Side-chain substitutions in a minibinder against a Streptomyces DUF4352 protein

The target was a DUF4352 domain-containing protein from Streptomyces.

Target sequence: MRTHHTAAILATAATLALTACGPADIKTKPDAATPTSATAADAPAASSSAPAAQTATIGSTLTLKGTGDGEQIAVTVKKWVDPAVSKNEYVKPTDGSRYVAAQLELVNTGTAPYDDSPSNGAKVADAEGQQFNSTLTMGITAGPELPSGVKIAPGGKALGYIVFEVPKDSKVALLHFGLNSGFAEQTGQWTIQ

Starting minibinder sequence: QSRKKILYYFKKEFNEFVYDLYYIIANFPEDNPNLSPETREIIAFLIRILKKFYKFFLYFNAR

In silico complex, binder last:
Amino acid sequence: MRTHHTAAILATAATLALTACGPADIKTKPDAATPTSATAADAPAASSSAPAAQTATIGSTLTLKGTGDGEQIAVTVKKWVDPAVSKNEYVKPTDGSRYVAAQLELVNTGTAPYDDSPSNGAKVADAEGQQFNSTLTMGITAGPELPSGVKIAPGGKALGYIVFEVPKDSKVALLHFGLNSGFAEQTGQWTIQ
Amino acid sequence: QSRKKILYYFKKEFNEFVYDLYYIIANFPEDNPNLSPETREIIAFLIRILKKFYKFFLYFNAR
Repeated sequence: MRTHHTAAILATAATLALTACGPADIKTKPDAATPTSATAADAPAASSSAPAAQTATIGSTLTLKGTGDGEQIAVTVKKWVDPAVSKNEYVKPTDGSRYVAAQLELVNTGTAPYDDSPSNGAKVADAEGQQFNSTLTMGITAGPELPSGVKIAPGGKALGYIVFEVPKDSKVALLHFGLNSGFAEQTGQWTIQ
Repeated sequence: QSRKKILYYFKKEFNEFVYDLYYIIANFPEDNPNLSPETREIIAFLIRILKKFYKFFLYFNAR
């Protein structure tokens, strides 16, 4: 009885995951386009999305403003972990990759409550400028991860790791973080070694 | 403005949804320690697919 229900549940999840994973449909179409259509969409973003970039080192705090009135978060990258090690035996880096992690402290220094998924606004960059988004893990040995959703009242804080997956031979040089899942215009940058 | 706000809200909700699904699948073997090797391979495959889907979503909706 248990075995049959387990198999049926996993088969259903497998079907859903396969159906949900369809990157080829979007990635392959029109990039024939190519520079022209991407150029139009990409070019304006630089001038409109980066009014001020702030740069710090690991351990330093940058204060960022969000999209909402009164949204202001003091962001500290407290620790950098390279490599980061997953606690879950089923959650592993892709072959040829490793995990790295940054411990972020988010202190709401504004007047408004802050509700966001911080991993959506986090990226790391290697020495050649290639960027990597956060990845999903279910625990790392270095310490607790930030929840996928944080709700921080004024004066409150959240603390935890965000994890990234980078190629084994990459030298990670920068961490980027922006509020509101990356939709805020201000970004913070922290140099890494 | 309204399109950016909808995308922001969707990106938040999608992150939490994918995380919850990933949590269920990634922790299923701990709750079911006598799984067959074949079932464990299926779980590992699903985790890889979800990770690729998550990376695709973040890449496609980056900004």

Nothing here rests on measurement; every structure and outcome was predicted by computation.

The starting design served as the first baseline. Arg40Asn replaced an arginine in the binder's second helix that lay against target Tyr90 and hydrogen-bonded to it. The variant was predicted to lose affinity. It could not be placed reliably on the target, so its contacts were unknown, but asparagine was probably too short to reproduce the arginine's reach.

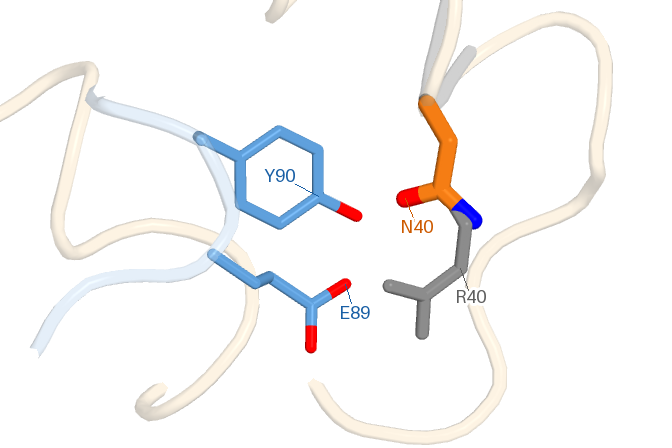
Arg40Asn near target Glu89 and Tyr90, with the old side chain gray, the new one orange and target residues blue. The close-ups each come from a single predicted structure, whose polar contacts are dashed; the text counts only contacts that most of the models share.

Phe56Trp enlarged a second-helix ring that touched target Pro23. The computed verdict was neutral, and the baseline stayed. The binder shifted, Trp56 found no lasting partner, and binder Lys11 lost its hydrogen bond to the backbone of target Asn120. The contact with the proline apparently mattered little.

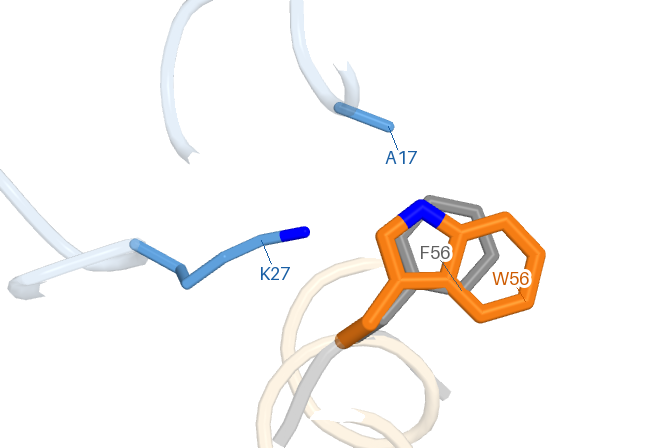
Phe56Trp with target Ala17 and Lys27.

Lys12Tyr and Phe28Trp were made together in the first helix. Lys12 had formed a salt bridge and a backbone hydrogen bond with target Asp115 and rested against target Asp116, while Phe28 had no regular partner. The pair was expected to leave the binder far less able to bind, and no dependable complex emerged. Removing a positive charge beside two aspartates was a plausible cause, although the tryptophan could also have contributed.

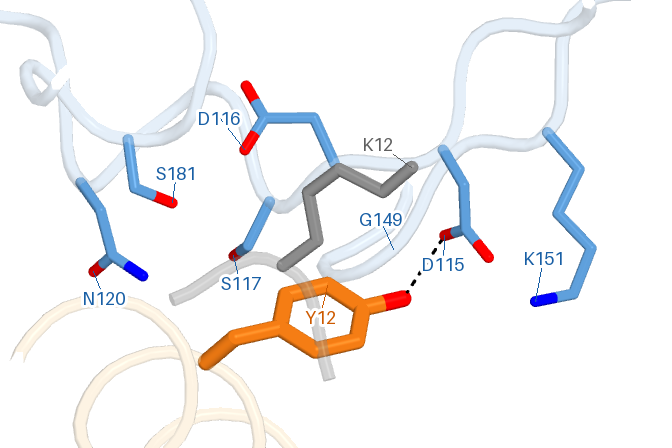
Lys12Tyr among target residues including Asp115, Asp116 and Ser117.

The next variant combined Tyr22Lys, Ile49Val and Lys55Arg. In the first helix, Tyr22 had covered target Val91, Leu136, Thr137 and Met138. In the second, Ile49 made no consistent contact and Lys55 formed a salt bridge with target Glu165. Incorporating the three was predicted to reduce affinity sharply, and the binding arrangement was uncertain. Trading a ring for a charge on a largely nonpolar patch seemed the likeliest cause, since the other substitutions were conservative, but none was tested alone.

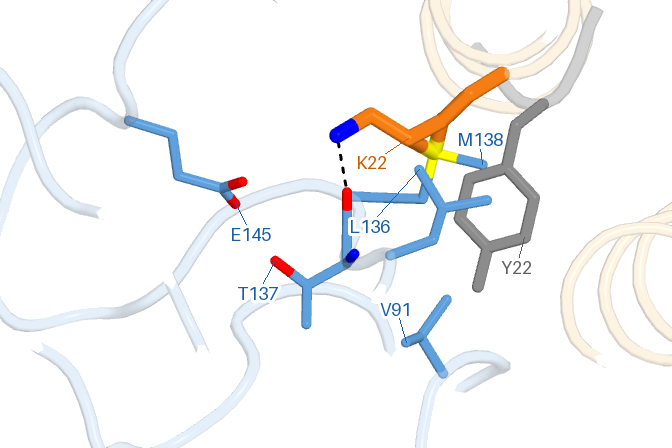
Tyr22Lys with target Val91, Leu136, Thr137, Met138 and Glu145.

Lys11Glu, Asn15His and Ala26Thr all fell in the first helix. Lys11 had touched and hydrogen-bonded to target Asn120 and Ser181. Asn15 had met target Ser117 and bonded to Ser119 and Asn120, and Ala26 had touched target Met138 while its backbone bonded to Asn88. With these substitutions, binding was expected to weaken. Glu11 touched only target Phe183, and His15 kept the bond to target Ser119 but not to Asn120. Thr26 added contact with target Val91, while binder Arg40 and Ile43 no longer lay against target Tyr90. The thinner hydrogen-bond network may have been responsible, though the effects could not be separated.

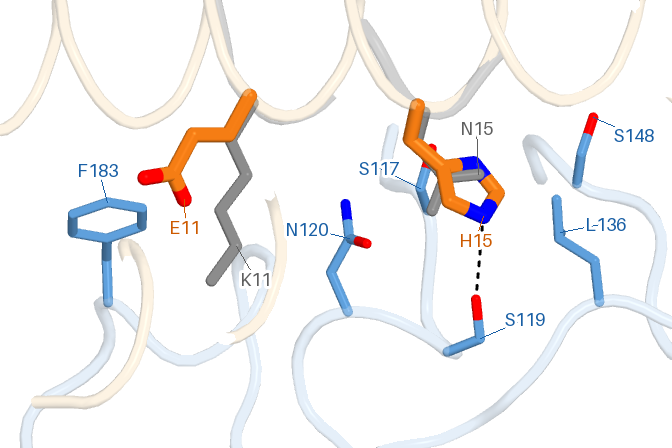
Asn15His and Lys11Glu near target Ser117, Ser119, Asn120 and Phe183.

Pro29Lys and Arg40Gln altered residues from both helices that rested on target Tyr90, the arginine also hydrogen-bonding to it. This variant was predicted to lose much of its affinity, and it had no trustworthy position on the target. As with asparagine, a shorter, neutral side chain at position 40 may have served the tyrosine poorly, and losing the proline may have added to the cost.

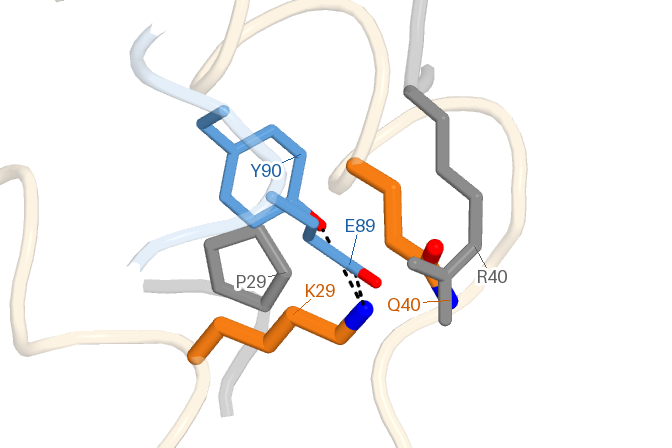
Pro29Lys and Arg40Gln beside target Glu89 and Tyr90.

Lys11Glu, Lys12Ser and Lys51Ser replaced three binder lysines. The first had bonded to target Asn120 and Ser181, and the second to target Asp115. The third, in the second helix, had bonded to the backbone of target Lys92 and paired with Glu165. The computed verdict was a large loss, with no credible complex to inspect. Removing so much positive charge opposite acidic residues was probably unfavorable, but no single lysine could be blamed.

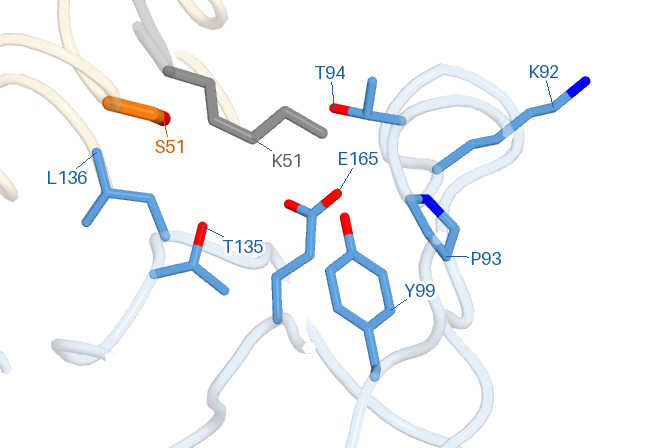
Lys51Ser among target residues including Lys92, Leu136 and Glu165.

Tyr8Met and Tyr19Gln removed two first-helix rings. Tyr8 had hydrogen-bonded to target Asn180 and the Asp115 backbone and touched Ser181 and Phe183, while Tyr19 had lain against target Met138 and Ser148. The binder was expected to remain about as able to bind, and the baseline stayed. In a shifted complex, Met8 touched target Thr67, Asn180 and Phe183, and Gln19 bonded to target Ser119 and touched Leu136 and Ser148. Binder Asp20 also gained a bond to target Ser148. New contacts seemed to offset those lost.

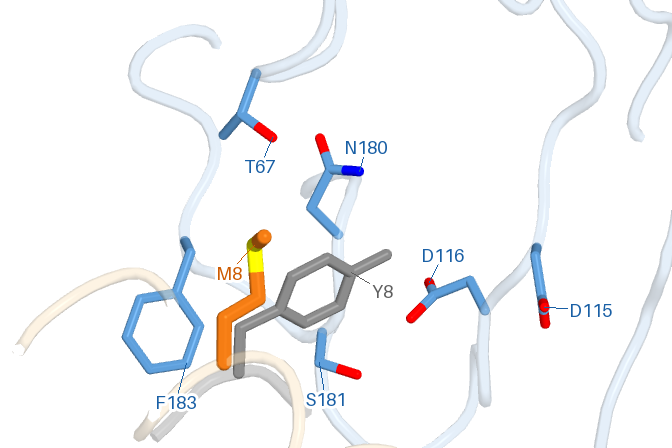
Tyr8Met with target residues including Thr67, Asp115, Asn180 and Phe183.

Lys11Leu, Lys51Val and Phe56Met came next. The lysines had bonded to target Asn120 and Ser181 and to target Lys92 and Glu165, respectively, and the phenylalanine had touched target Pro23. Incorporating them was predicted to reduce affinity. The binder moved, leaving Leu11 against target Asn120 without hydrogen bonds, Val51 just grazing target Thr135 and Leu136, and Met56 without a regular partner. Polar contacts had apparently been surrendered for too little nonpolar contact, despite a new salt bridge between binder Arg40 and target Glu89.

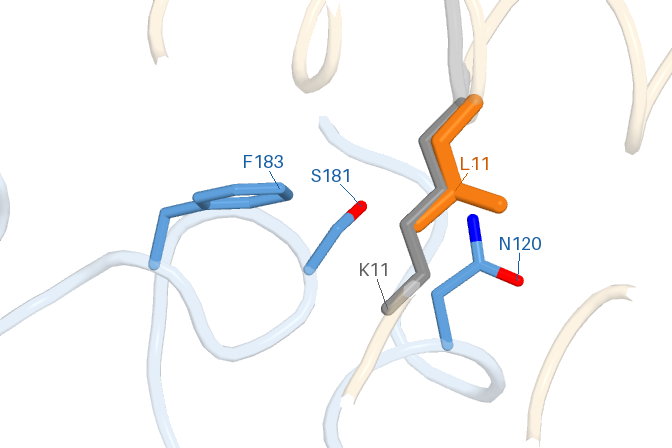
Lys11Leu with target Asn120, Ser181 and Phe183.

Ala26Ser was combined with Leu35Ile, in the binder's loop, and Ile49Leu. Only Ala26 had consistently touched the target, at Asn88 and Met138. Binding was expected to persist essentially unchanged, so the baseline was kept. Ser26 retained the backbone bond to target Asn88, which needs no particular side chain, but lost the methionine contact. The other two stayed off the interface. A shift also loosened binder Arg40 and Ile43 from target Tyr90, at no evident cost.

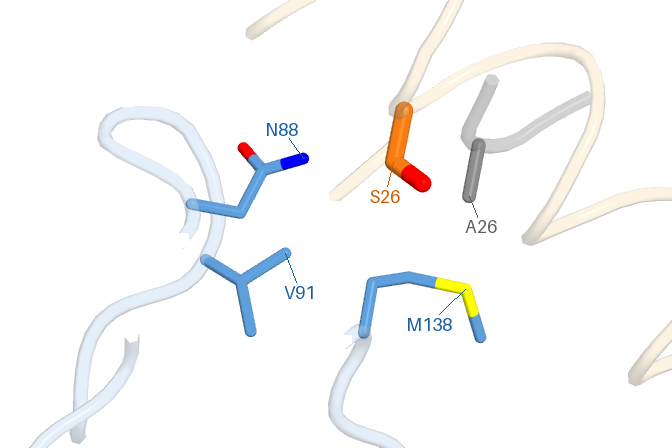
Ala26Ser with target Asn88, Val91 and Met138.

Tyr23Arg replaced a first-helix ring that lay on target Met138. The variant was predicted to keep the baseline's affinity and was not adopted. Arg23 touched the same methionine, suggesting that the hydrocarbon stem of arginine could stand in for the ring.

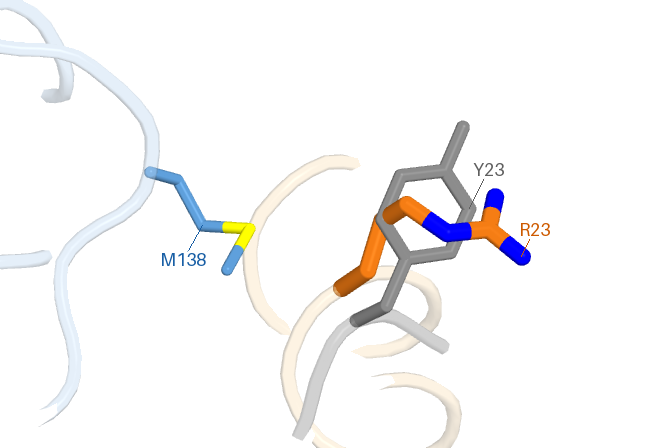
Tyr23Arg beside target Met138.

Glu30Gln, Ile47Leu and Lys51Met formed the next variant. Glu30, in the first helix, had no regular partner. In the second, Ile47 touched target Tyr90, and Lys51 bonded to target Lys92 and Glu165. The computed verdict was a gain, and this became the baseline. Gln30 stayed free, Leu47 kept the tyrosine contact, and Met51 settled against target Leu136. As the binder shifted, its Arg40 formed a salt bridge with target Glu89. Methionine may have reached a nonpolar surface that valine only grazed and serine was too short to cover, but the credit belonged to the three substitutions jointly.

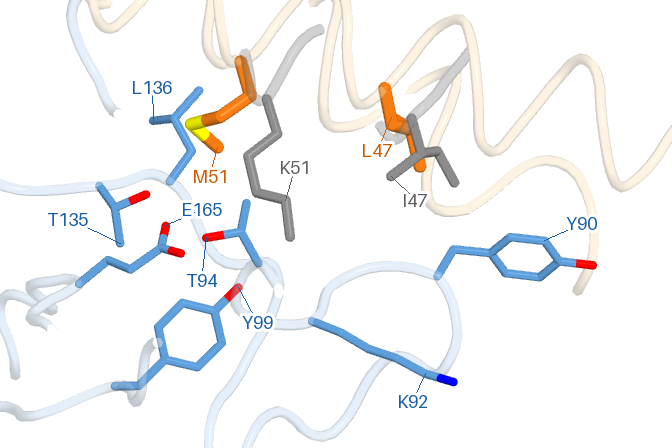
Lys51Met and Ile47Leu among target residues including Tyr90, Leu136 and Glu165.

Tyr23Arg was then paired with Leu58Gln. Tyr23 still lay on target Met138, and Leu58, in the second helix, touched target Asn133. The pair was expected to leave the binder better able to bind, and both were carried forward. Arg23 kept the methionine contact, while Gln58 stayed against target Asn133 and added a hydrogen bond to the Ser134 backbone. Binder Asn15 exchanged its bond to target Asn120 for one to Ser117. An amide plausibly suited this polar loop better than leucine, though Leu58Gln was never tested alone and Tyr23Arg had been neutral only on an earlier baseline.

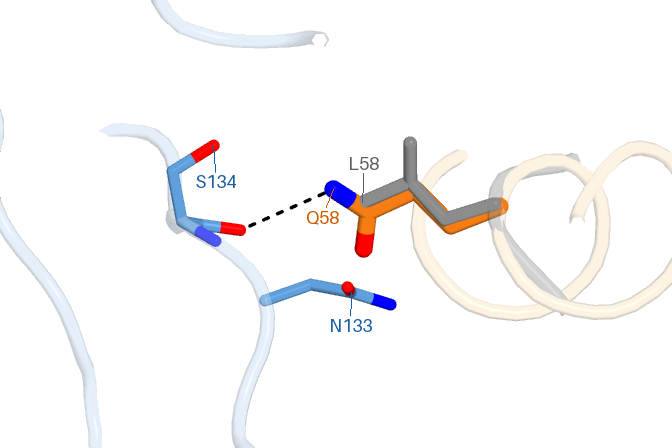
Leu58Gln with target Asn133 and Ser134.

Asn15Ser shortened a residue that now bonded to target Ser117 and Ser119 and touched Asn120. Incorporating it was predicted not to alter affinity appreciably, and the baseline stayed. Ser15 bonded to target Asn120 instead. In the shifted complex, binder Tyr8 and Glu16 gained bonds to target Asp116 and Ser117, while binder Gln58 lost its bond. This polar surface seemed to accept alternative hydrogen-bond patterns.

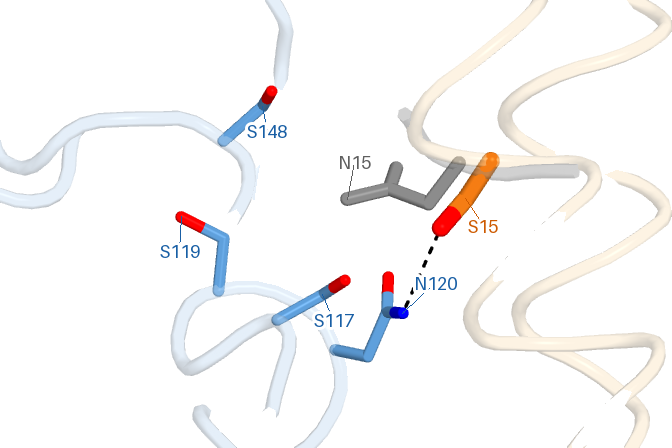
Asn15Ser with target Ser117, Ser119, Asn120 and Ser148.

Tyr19Met replaced a ring that by now touched target Leu136, Met138 and Ser148. With this substitution, binding was expected to strengthen, and the variant became the baseline. Met19 kept contact with target Leu136 and Ser148 but not Met138. The binder shifted, its Tyr8 and Asp20 gaining bonds to target Asp116 and Ser148, while its Asn27 lost one to target Asn88. A slimmer, flexible side chain may have let the helix seat better. The Asp20 bond had also appeared in the neutral variant containing Gln19, so that bond was probably not the whole explanation.

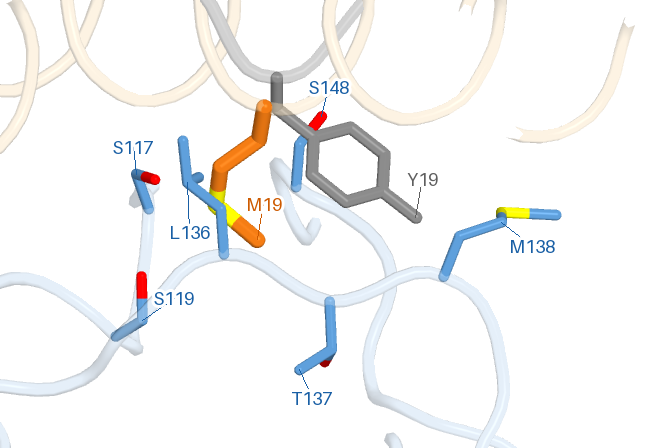
Tyr19Met among target residues including Leu136, Met138 and Ser148.

Lys4Arg, Pro29Leu and Asn61Gly were applied together. Lys4, early in the first helix, touched target Phe183, Pro29 touched target Tyr90, and Asn61, late in the second helix, had no regular partner. The variant was predicted to keep the baseline's affinity and was not adopted. Arg4 added a hydrogen bond to the backbone of target Phe183, Leu29 kept the tyrosine contact, and Gly61 stayed clear. Binder Ile43 and Leu47 came away from target Tyr90, so gains and losses may have cancelled.

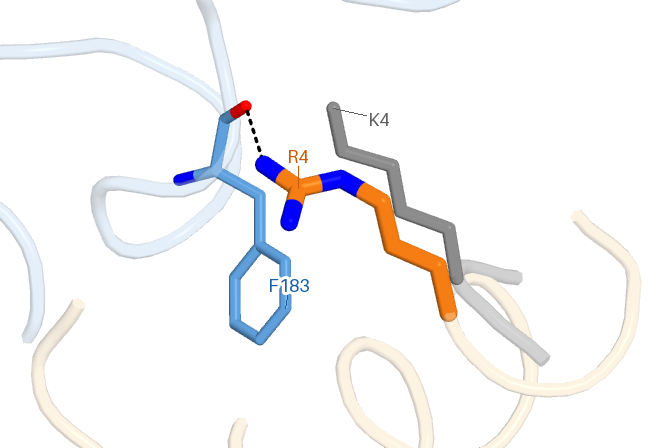
Lys4Arg beside target Phe183.

The best design carried Tyr19Met, Tyr23Arg, Glu30Gln, Ile47Leu, Lys51Met and Leu58Gln. It was predicted to bind far better than the starting design, with a confidently modelled interface. In that model, its Arg23 also formed a salt bridge with target Glu145 and hydrogen bonds to the backbone of target Thr137 and Leu146.

Final minibinder sequence: QSRKKILYYFKKEFNEFVMDLYRIIANFPQDNPNLSPETREIIAFLLRILMKFYKFFQYFNAR

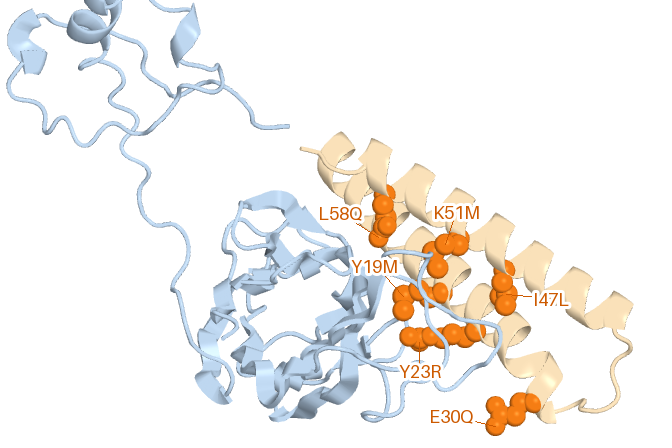
The final complex, with the target pale blue, the binder pale orange and side chains that differ from the start as orange spheres.

Overall, the predictions favored nonpolar cover for the target's patch at Val91, Leu136 and Met138, supplied by a ring at binder position 22, methionines at 19 and 51, and the stem of Arg23. Around target Tyr90 they favored the long, charged Arg40, accompanied by nonpolar residues at binder positions 29, 43 and 47. The target's polar loops suited a small hydrogen-bonding residue at binder position 15, an aspartate at 20 and a glutamine at 58. Binder Lys11 met target Asn120 and Ser181, while binder Lys12 and Lys55 paired with target Asp115 and Glu165.

The clearest change to avoid was shortening and neutralizing binder Arg40. Variants that replaced binder Lys11 or Lys12, put a charge at 22 or placed a short side chain at 51 were also predicted to bind less well, though each carried other substitutions. Changes at binder positions 4, 8, 35, 56 and 61 could be tolerated but brought no predicted gain.